Interviewer: Which surface of the target does this minibinder cover?

Designer: Mostly a stretch of β-sheet, with its neighbouring loops and helical turns, on Blc, an outer membrane lipoprotein from Bordetella. The 79-residue binder pairs two short strands with the target's backbone and lays its second helix across the sheet. Every structure and outcome here is a computational prediction, and none comes from an assay.

Interviewer: The target sequence is: MPRHFVCTLLAALGLAGLAHAAPPPKAVAIDPQRYAGKWYEIARLPTPLQRRCVGDVTVEYTVAPQSALHIDNRCRTKHGDVAAMSGLAVPREQAAGAQYRAEFLQPTPDYWIIGLDSEYRWAVVGSPDRKTLWILSRTPQLPASLLEQARQAARAQGYRLDELRYTPQR

The starting binder is: MSGYSLFAELFHGDGLPPEIRAAKRERIAALIKLANSDDPETRALAESFLRRLLEKLKSLGDPDDREDIERIEEFFRRR

Co-folded model of the target and the binder:
Amino acid sequence: MPRHFVCTLLAALGLAGLAHAAPPPKAVAIDPQRYAGKWYEIARLPTPLQRRCVGDVTVEYTVAPQSALHIDNRCRTKHGDVAAMSGLAVPREQAAGAQYRAEFLQPTPDYWIIGLDSEYRWAVVGSPDRKTLWILSRTPQLPASLLEQARQAARAQGYRLDELRYTPQR
Amino acid sequence: MSGYSLFAELFHGDGLPPEIRAAKRERIAALIKLANSDDPETRALAESFLRRLLEKLKSLGDPDDREDIERIEEFFRRR
């Protein structure tokens, strides 16, 4: 189920006061070829989308045309089965160029990379409304110093981490 | 270039609730329609996703995905 409800409703209300809310987080530049491959979810803010997942949450990215990314999510359920989700993330044009993507699906969930390790060992992905967030790692466990770097990157972008949940891996 | 909009979100596997399976069926139909678009960039993205989705469904081997696999295979056979 798409999760664009909050951002869409605020825009639909059209109030100028809503336009003066705190600035959105800033997406960071990535090299899609380096970003591709398998990532383990280390932590997330709670989300109904993953209520079936009890652990072993992974995402695999594959480069698609126009620098888009195929998304293949997997997790283990309480019954021991694998739940899976397929998606395609299409790059947003900078501030003036959103028209092209608006023609695909409405409402369209936004998926921003808001933090990235210089050696691509961890990534932080979040929604612009700051209600969802994932900390991703190339390894199923992220060393404590790298985890703190990822957490600080999220805090620097205005995400609140007091409800962050750590994902069991293996 | 680091912000992304999710083009489609399709859950897979055993035991999907009927409304989720119906929504998945509708989204696959919409993707096939986009893959027949007059716009080349839209066609390329939709075809790439359908091809990747087909590979994924076949690798999972879930019987619940058999009908979706057949519909996507039929689309590619007609090209």

Replacements are always in the binder, and each mutant is built on and compared with the incumbent, the best design so far. How would you describe the impact of Y4F, H12Y and L45A on binding?

Designer: Strongly negative, the prediction says. In the incumbent, Y4 on the first strand nestles among target I30, L69, Y111 and I113. Binder H12, on the second strand, hydrogen-bonds to target S86, and L45, on the second helix, covers target L88 and V90. The mutant has no reliable pose. Removing a hydroxyl, enlarging a ring and shortening a hydrophobic side chain could each contribute.

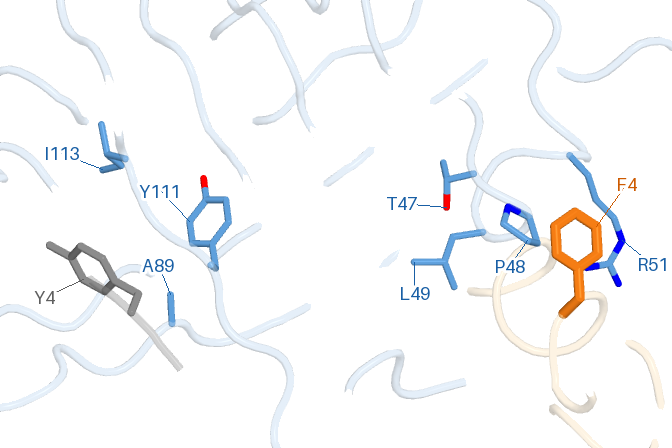
Y4F laid onto the incumbent's pose near target A89, Y111 and I113, with the old side chain gray, the new one orange and target residues blue. In every panel, a dashed line is a polar contact in that particular model; only those that persist from model to model count as bonds in the text.

Interviewer: Is binding enhanced by T42M with R52K?

Designer: No, predicted binding is greatly diminished. Both sit on the second helix, where T42 only grazes target Y100, while R52 rests against target H70 and forms a salt bridge with target D72. Methionine adds bulk, and lysine keeps the charge with fewer hydrogen-bonding options. The mutant cannot be placed with confidence, so the cause stays open.

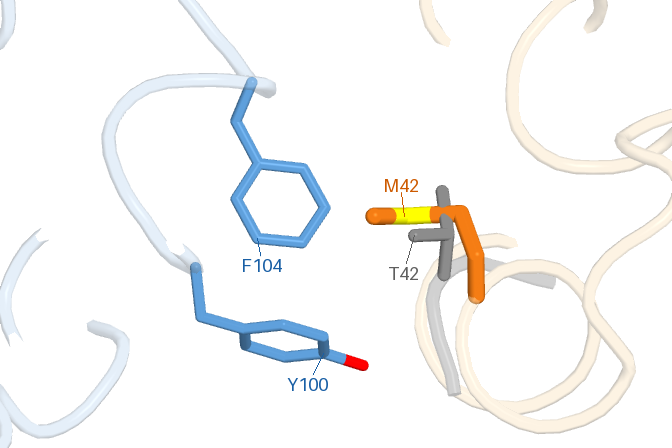
T42M laid onto the incumbent's pose beside target Y100 and F104.

Interviewer: True or false: relative to the incumbent, G3D, F7V and K56E would favor binding.

Designer: False; modelled binding is about the same, and the incumbent stays. Yet binder position 3 loses its backbone hydrogen bond to target R92, position 7 leaves target L88 and V90, and position 56 leaves target D72. The binder adopts a different pose, so the tie says little about whether these replacements suit the original one.

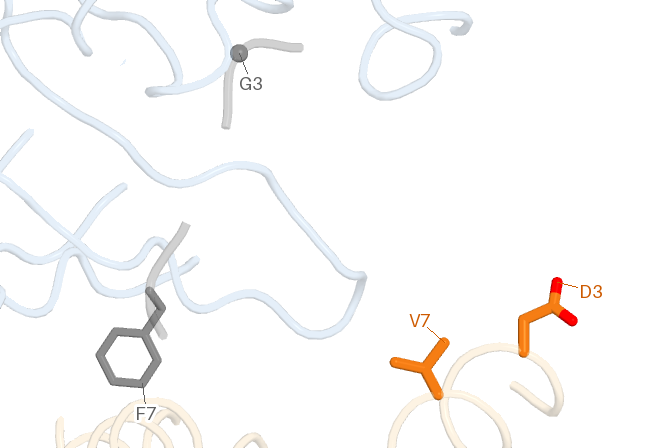
F7V and G3D, with the incumbent laid onto the mutant's pose and no target residue near enough to draw.

Interviewer: What is the impact of G3D alone?

Designer: Negative, according to the prediction. The pose shifts, this loop position loses its backbone bond to target R92, and binder L6 comes off target P109. Glycine's flexibility may help the loop make that bond in the original pose. Aspartate finds no lasting partner, despite the arginine nearby.

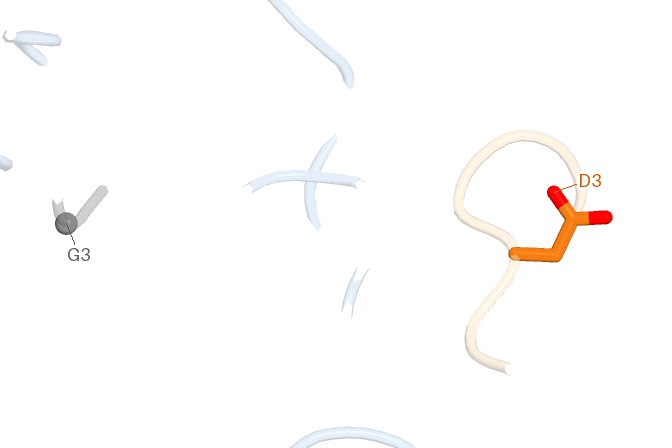
G3D, with the incumbent laid onto the mutant's pose and no target residue near enough to draw.

Interviewer: Does M1Y enhance binding?

Designer: No, binding is expected to diminish. The binder's first residue only brushes target R92, and with a bulky tyrosine there, no dependable pose emerges. So slight a contact doesn't explain the loss.

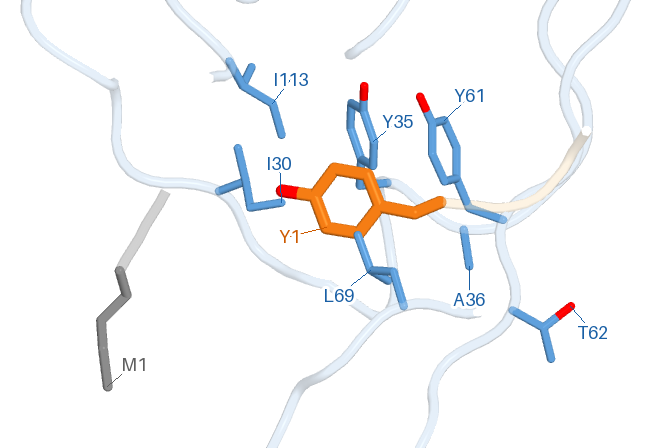
M1Y laid onto the incumbent's pose, with target I30, Y35, L69 and I113.

Interviewer: True or false: G3L, Y4L and E9I would favor binding.

Designer: False; they are predicted to disfavor it heavily. Binder G3 and Y4 make backbone bonds to target R92 and Y111 respectively, while the loop residue E9 hardly reaches target M85 and S86. The mutant's placement is uncertain. Leucine may restrict the glycine loop or fill the tyrosine's hydrophobic site poorly, but neither effect is isolated.

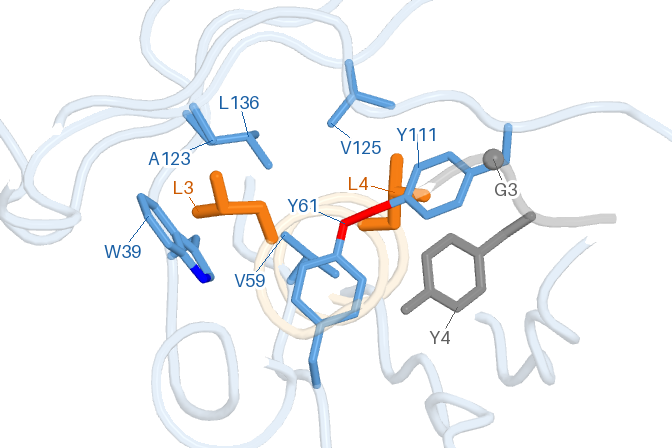
Y4L and G3L laid onto the incumbent's pose, with target W39, Y61 and Y111.

Interviewer: How would you describe the impact of H12N, E41W and T42W?

Designer: Very negative, as modelled. Binder H12 pairs with the backbone of target A84, leans on that residue and hydrogen-bonds to target S86. Binder E41 and T42 merely skim target Q66 and Y100. Asparagine might fail to stand in for the ring, or two tryptophans might crowd the helix, but there is no trustworthy pose to settle it.

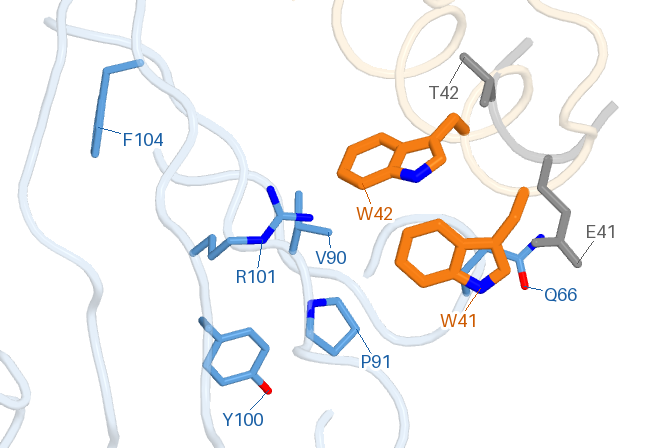
E41W and T42W near target Q66, V90, Y100 and F104.

Interviewer: Is binding enhanced by S5F with S59E?

Designer: Yes, predicted binding is enhanced, and this mutant becomes the incumbent. On the first strand, F5 gives up serine's hydrogen bond to target D110, keeps the backbone pairing with target V90, and spreads its ring over target V90, R92, A95 and L105. On the second helix, S59 has no stable partner, whereas E59 forms a salt bridge with target R74. Either the buried ring or the charge pair could account for the gain.

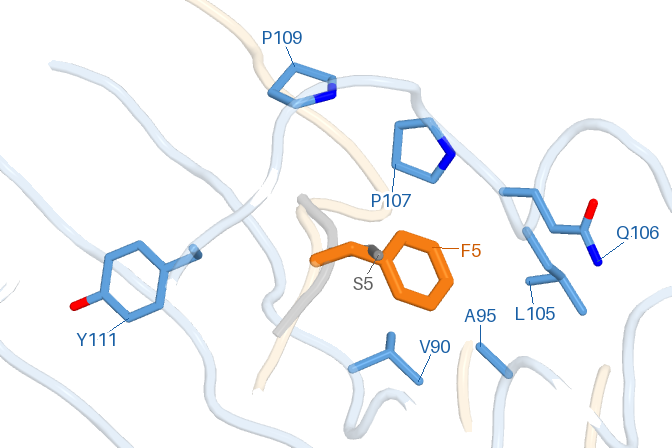
S5F among target V90, A95, L105 and P109.

Interviewer: True or false: D14K would favor binding.

Designer: True in the prediction, so D14K is carried forward. This binder loop residue hydrogen-bonds through its backbone to the target's R52 both before and after. Aspartate, however, puts a negative charge close to target D81. Lysine makes no new salt bridge, so relief of that repulsion is the likeliest explanation.

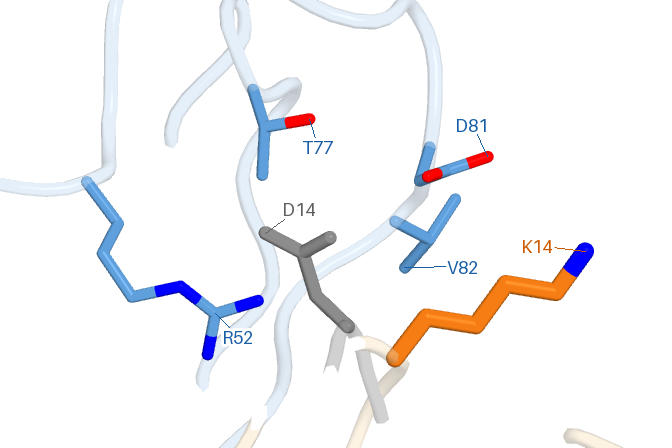
D14K near target R52, T77, D81 and V82.

Interviewer: What impact do E41L and S48K have?

Designer: A negative one on computed binding. On the incumbent's second helix, E41 touches target Q66, and the small S48 fits against target P65 while hydrogen-bonding to target H70. The mutant sits differently, with L41 on target H70 and K48 on target L105. Lysine may be too long for the serine's space, though E41L could share the blame.

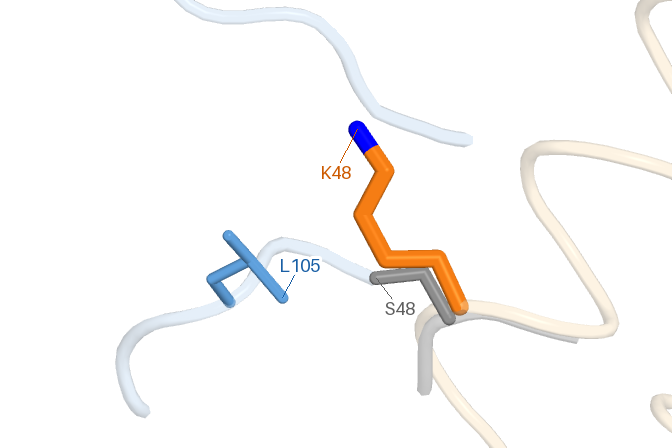
S48K beside target L105, with the incumbent laid onto the mutant's pose.

Interviewer: Is binding enhanced by E9V, E41D and R52H?

Designer: Yes, it is predicted to improve, and all three enter the incumbent. Binder V9 still touches target M85, now with a nonpolar side chain that plausibly suits methionine better, and the shorter D41 still meets target Q66. Binder H52 gives up arginine's salt bridges to target E60 and D72, but stays against target H70 and hydrogen-bonds to the backbone of target I71. Meanwhile, binder K56 switches its salt bridge from target E60 to D72. No single replacement can claim the credit.

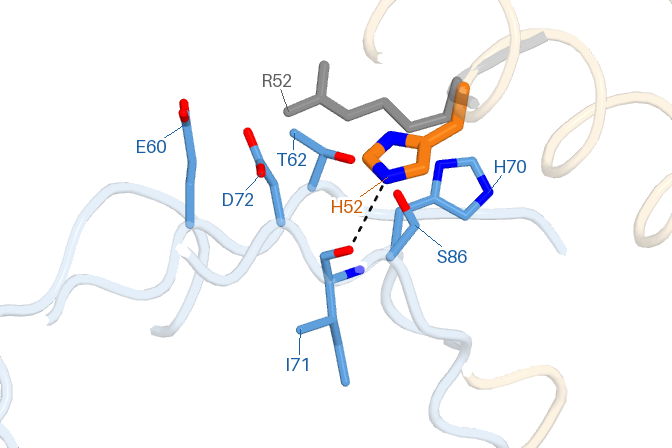
R52H among target E60, H70, I71 and D72.

Interviewer: True or false: R27A with H52R would favor binding.

Designer: False; expected binding is essentially unaffected, so neither is kept. Alanine on the first helix loses the contact with target Q106. Binder R52 regains its salt bridges to target E60 and D72, while binder K56 loses its own to target D72. Histidine and arginine may serve similarly here, or the two replacements may offset each other.

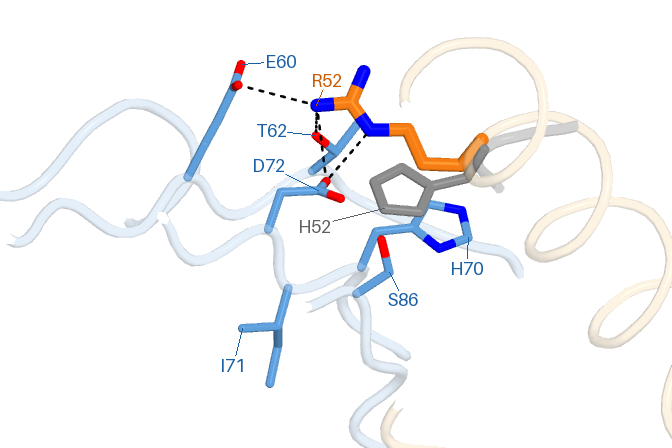
H52R among target E60, T62, H70 and D72.

Interviewer: How would you describe the impact of K33R?

Designer: Negligible, as computed, and the incumbent stands. Either side chain reaches from the binder's first helix to form a salt bridge with target E103. That suggests the two positive groups are interchangeable here.

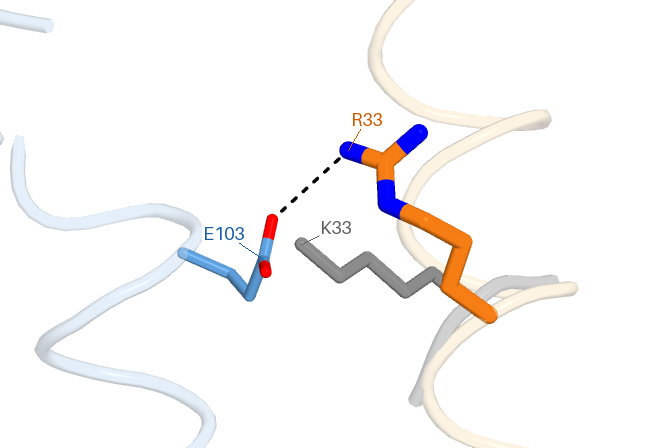
K33R beside target E103.

Interviewer: Do F7L and L45I enhance binding?

Designer: No, modelled binding is essentially unaltered, and neither is adopted. Binder L7 keeps the backbone pairing with target L88 and the contact with target V90, trading target A95, R101 and F104 for Y100. Binder I45 stays on target L88, exchanging target P65 and Y100 for Q66 and V90. The patch seems to accept this rearrangement of sizeable hydrophobic side chains.

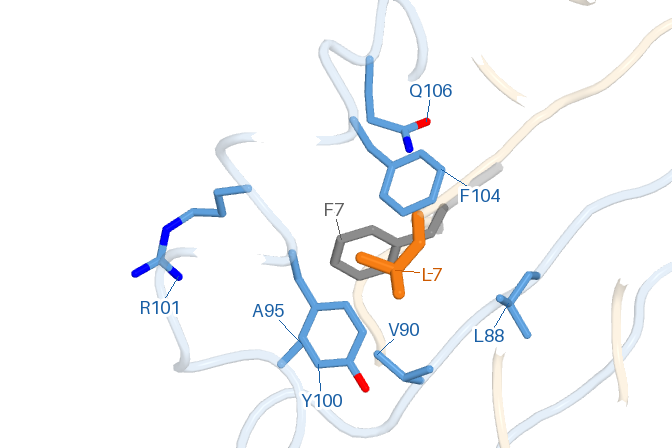
F7L among target L88, V90, Y100 and F104.

Interviewer: True or false: A8W would favor binding.

Designer: False; predicted binding hardly moves, so alanine stays. From the loop between the binder's strands, A8 only just reaches the target, whereas tryptophan lies against target L88 and F104. Elsewhere contacts come and go, with binder Y4 leaving target I30, for example, which may cancel any benefit.

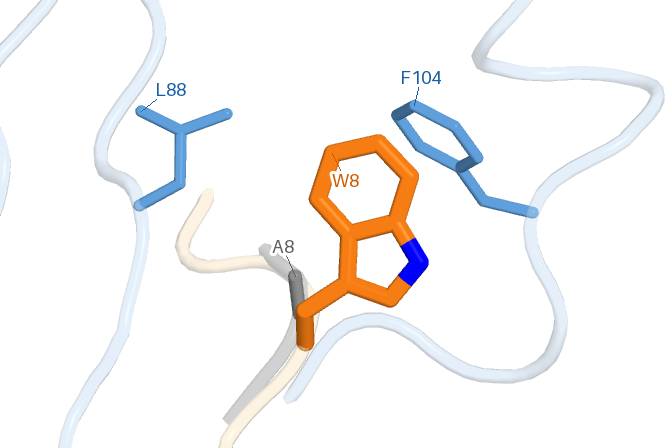
A8W beside target L88 and F104.

Interviewer: And the impact of A8F?

Designer: Negligible again in the prediction, leaving the incumbent in place. Where alanine makes only glancing contact, phenylalanine settles against target F104. Taken together, the two aromatic mutants suggest that there is room for a ring here but little reward for adding one.

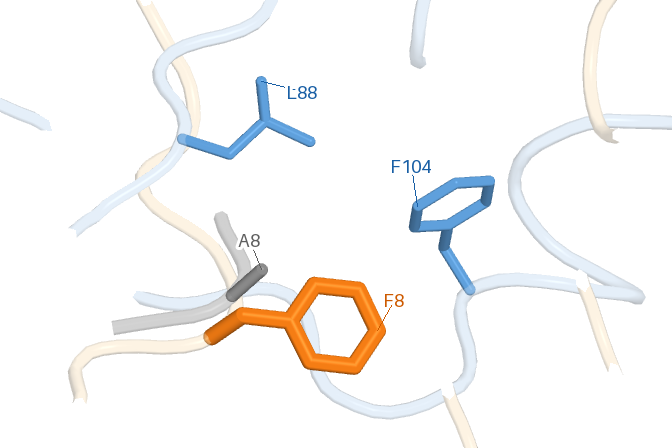
A8F beside target L88 and F104.

Interviewer: Is binding enhanced by S2M?

Designer: No, computed binding is much the same, and serine is retained. Both side chains only graze target A27, R92 and E93. Methionine apparently finds nowhere to bury itself from this loop at the binder's tip.

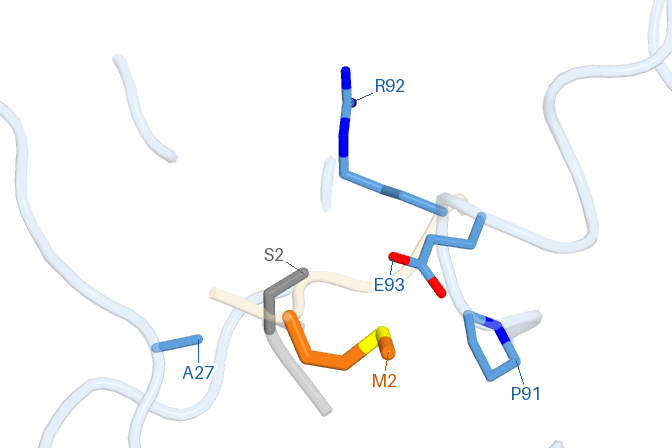
S2M near target A27, R92 and E93.

Interviewer: Which design comes out best overall?

Designer: The one carrying S5F, E9V, D14K, E41D, R52H and S59E. It is predicted to bind far better than the start, with a confidently modelled interface.

Its sequence is: MSGYFLFAVLFHGKGLPPEIRAAKRERIAALIKLANSDDPDTRALAESFLRHLLEKLKELGDPDDREDIERIEEFFRRR

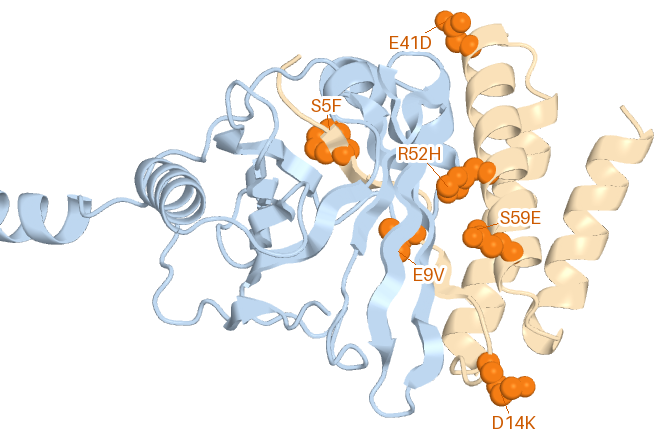
The whole final complex, with the target pale blue, the binder pale orange and side chains that differ from the start as orange spheres.

Interviewer: So what does this target want from a binder?

Designer: The predictions favor backbone pairing along target A84 to R92, supplied by binder positions 3, 5, 7, 10 and 12. On that framework they favor glycine at 3, tyrosine at 4 in the hydrophobic site by target Y111, phenylalanine at 5 and histidine at 12. Sizeable hydrophobic side chains at 7, 45 and 49 cover the patch around target L88 and V90, and a small polar one at 48 meets target H70. Many of these preferences are inferred from contacts or grouped replacements.

Around that core, the favored design has valine at 9 against target M85, histidine at 52, positive charges at 33 and 56 facing target E103 and D72, and a negative charge at 59 facing target R74. The predictions argue against aspartate at 14 beside target D81, aspartate at 3, tyrosine at 1 and, less certainly, added bulk at 42 or 48. Larger side chains at 2 and 8 bring no expected gain.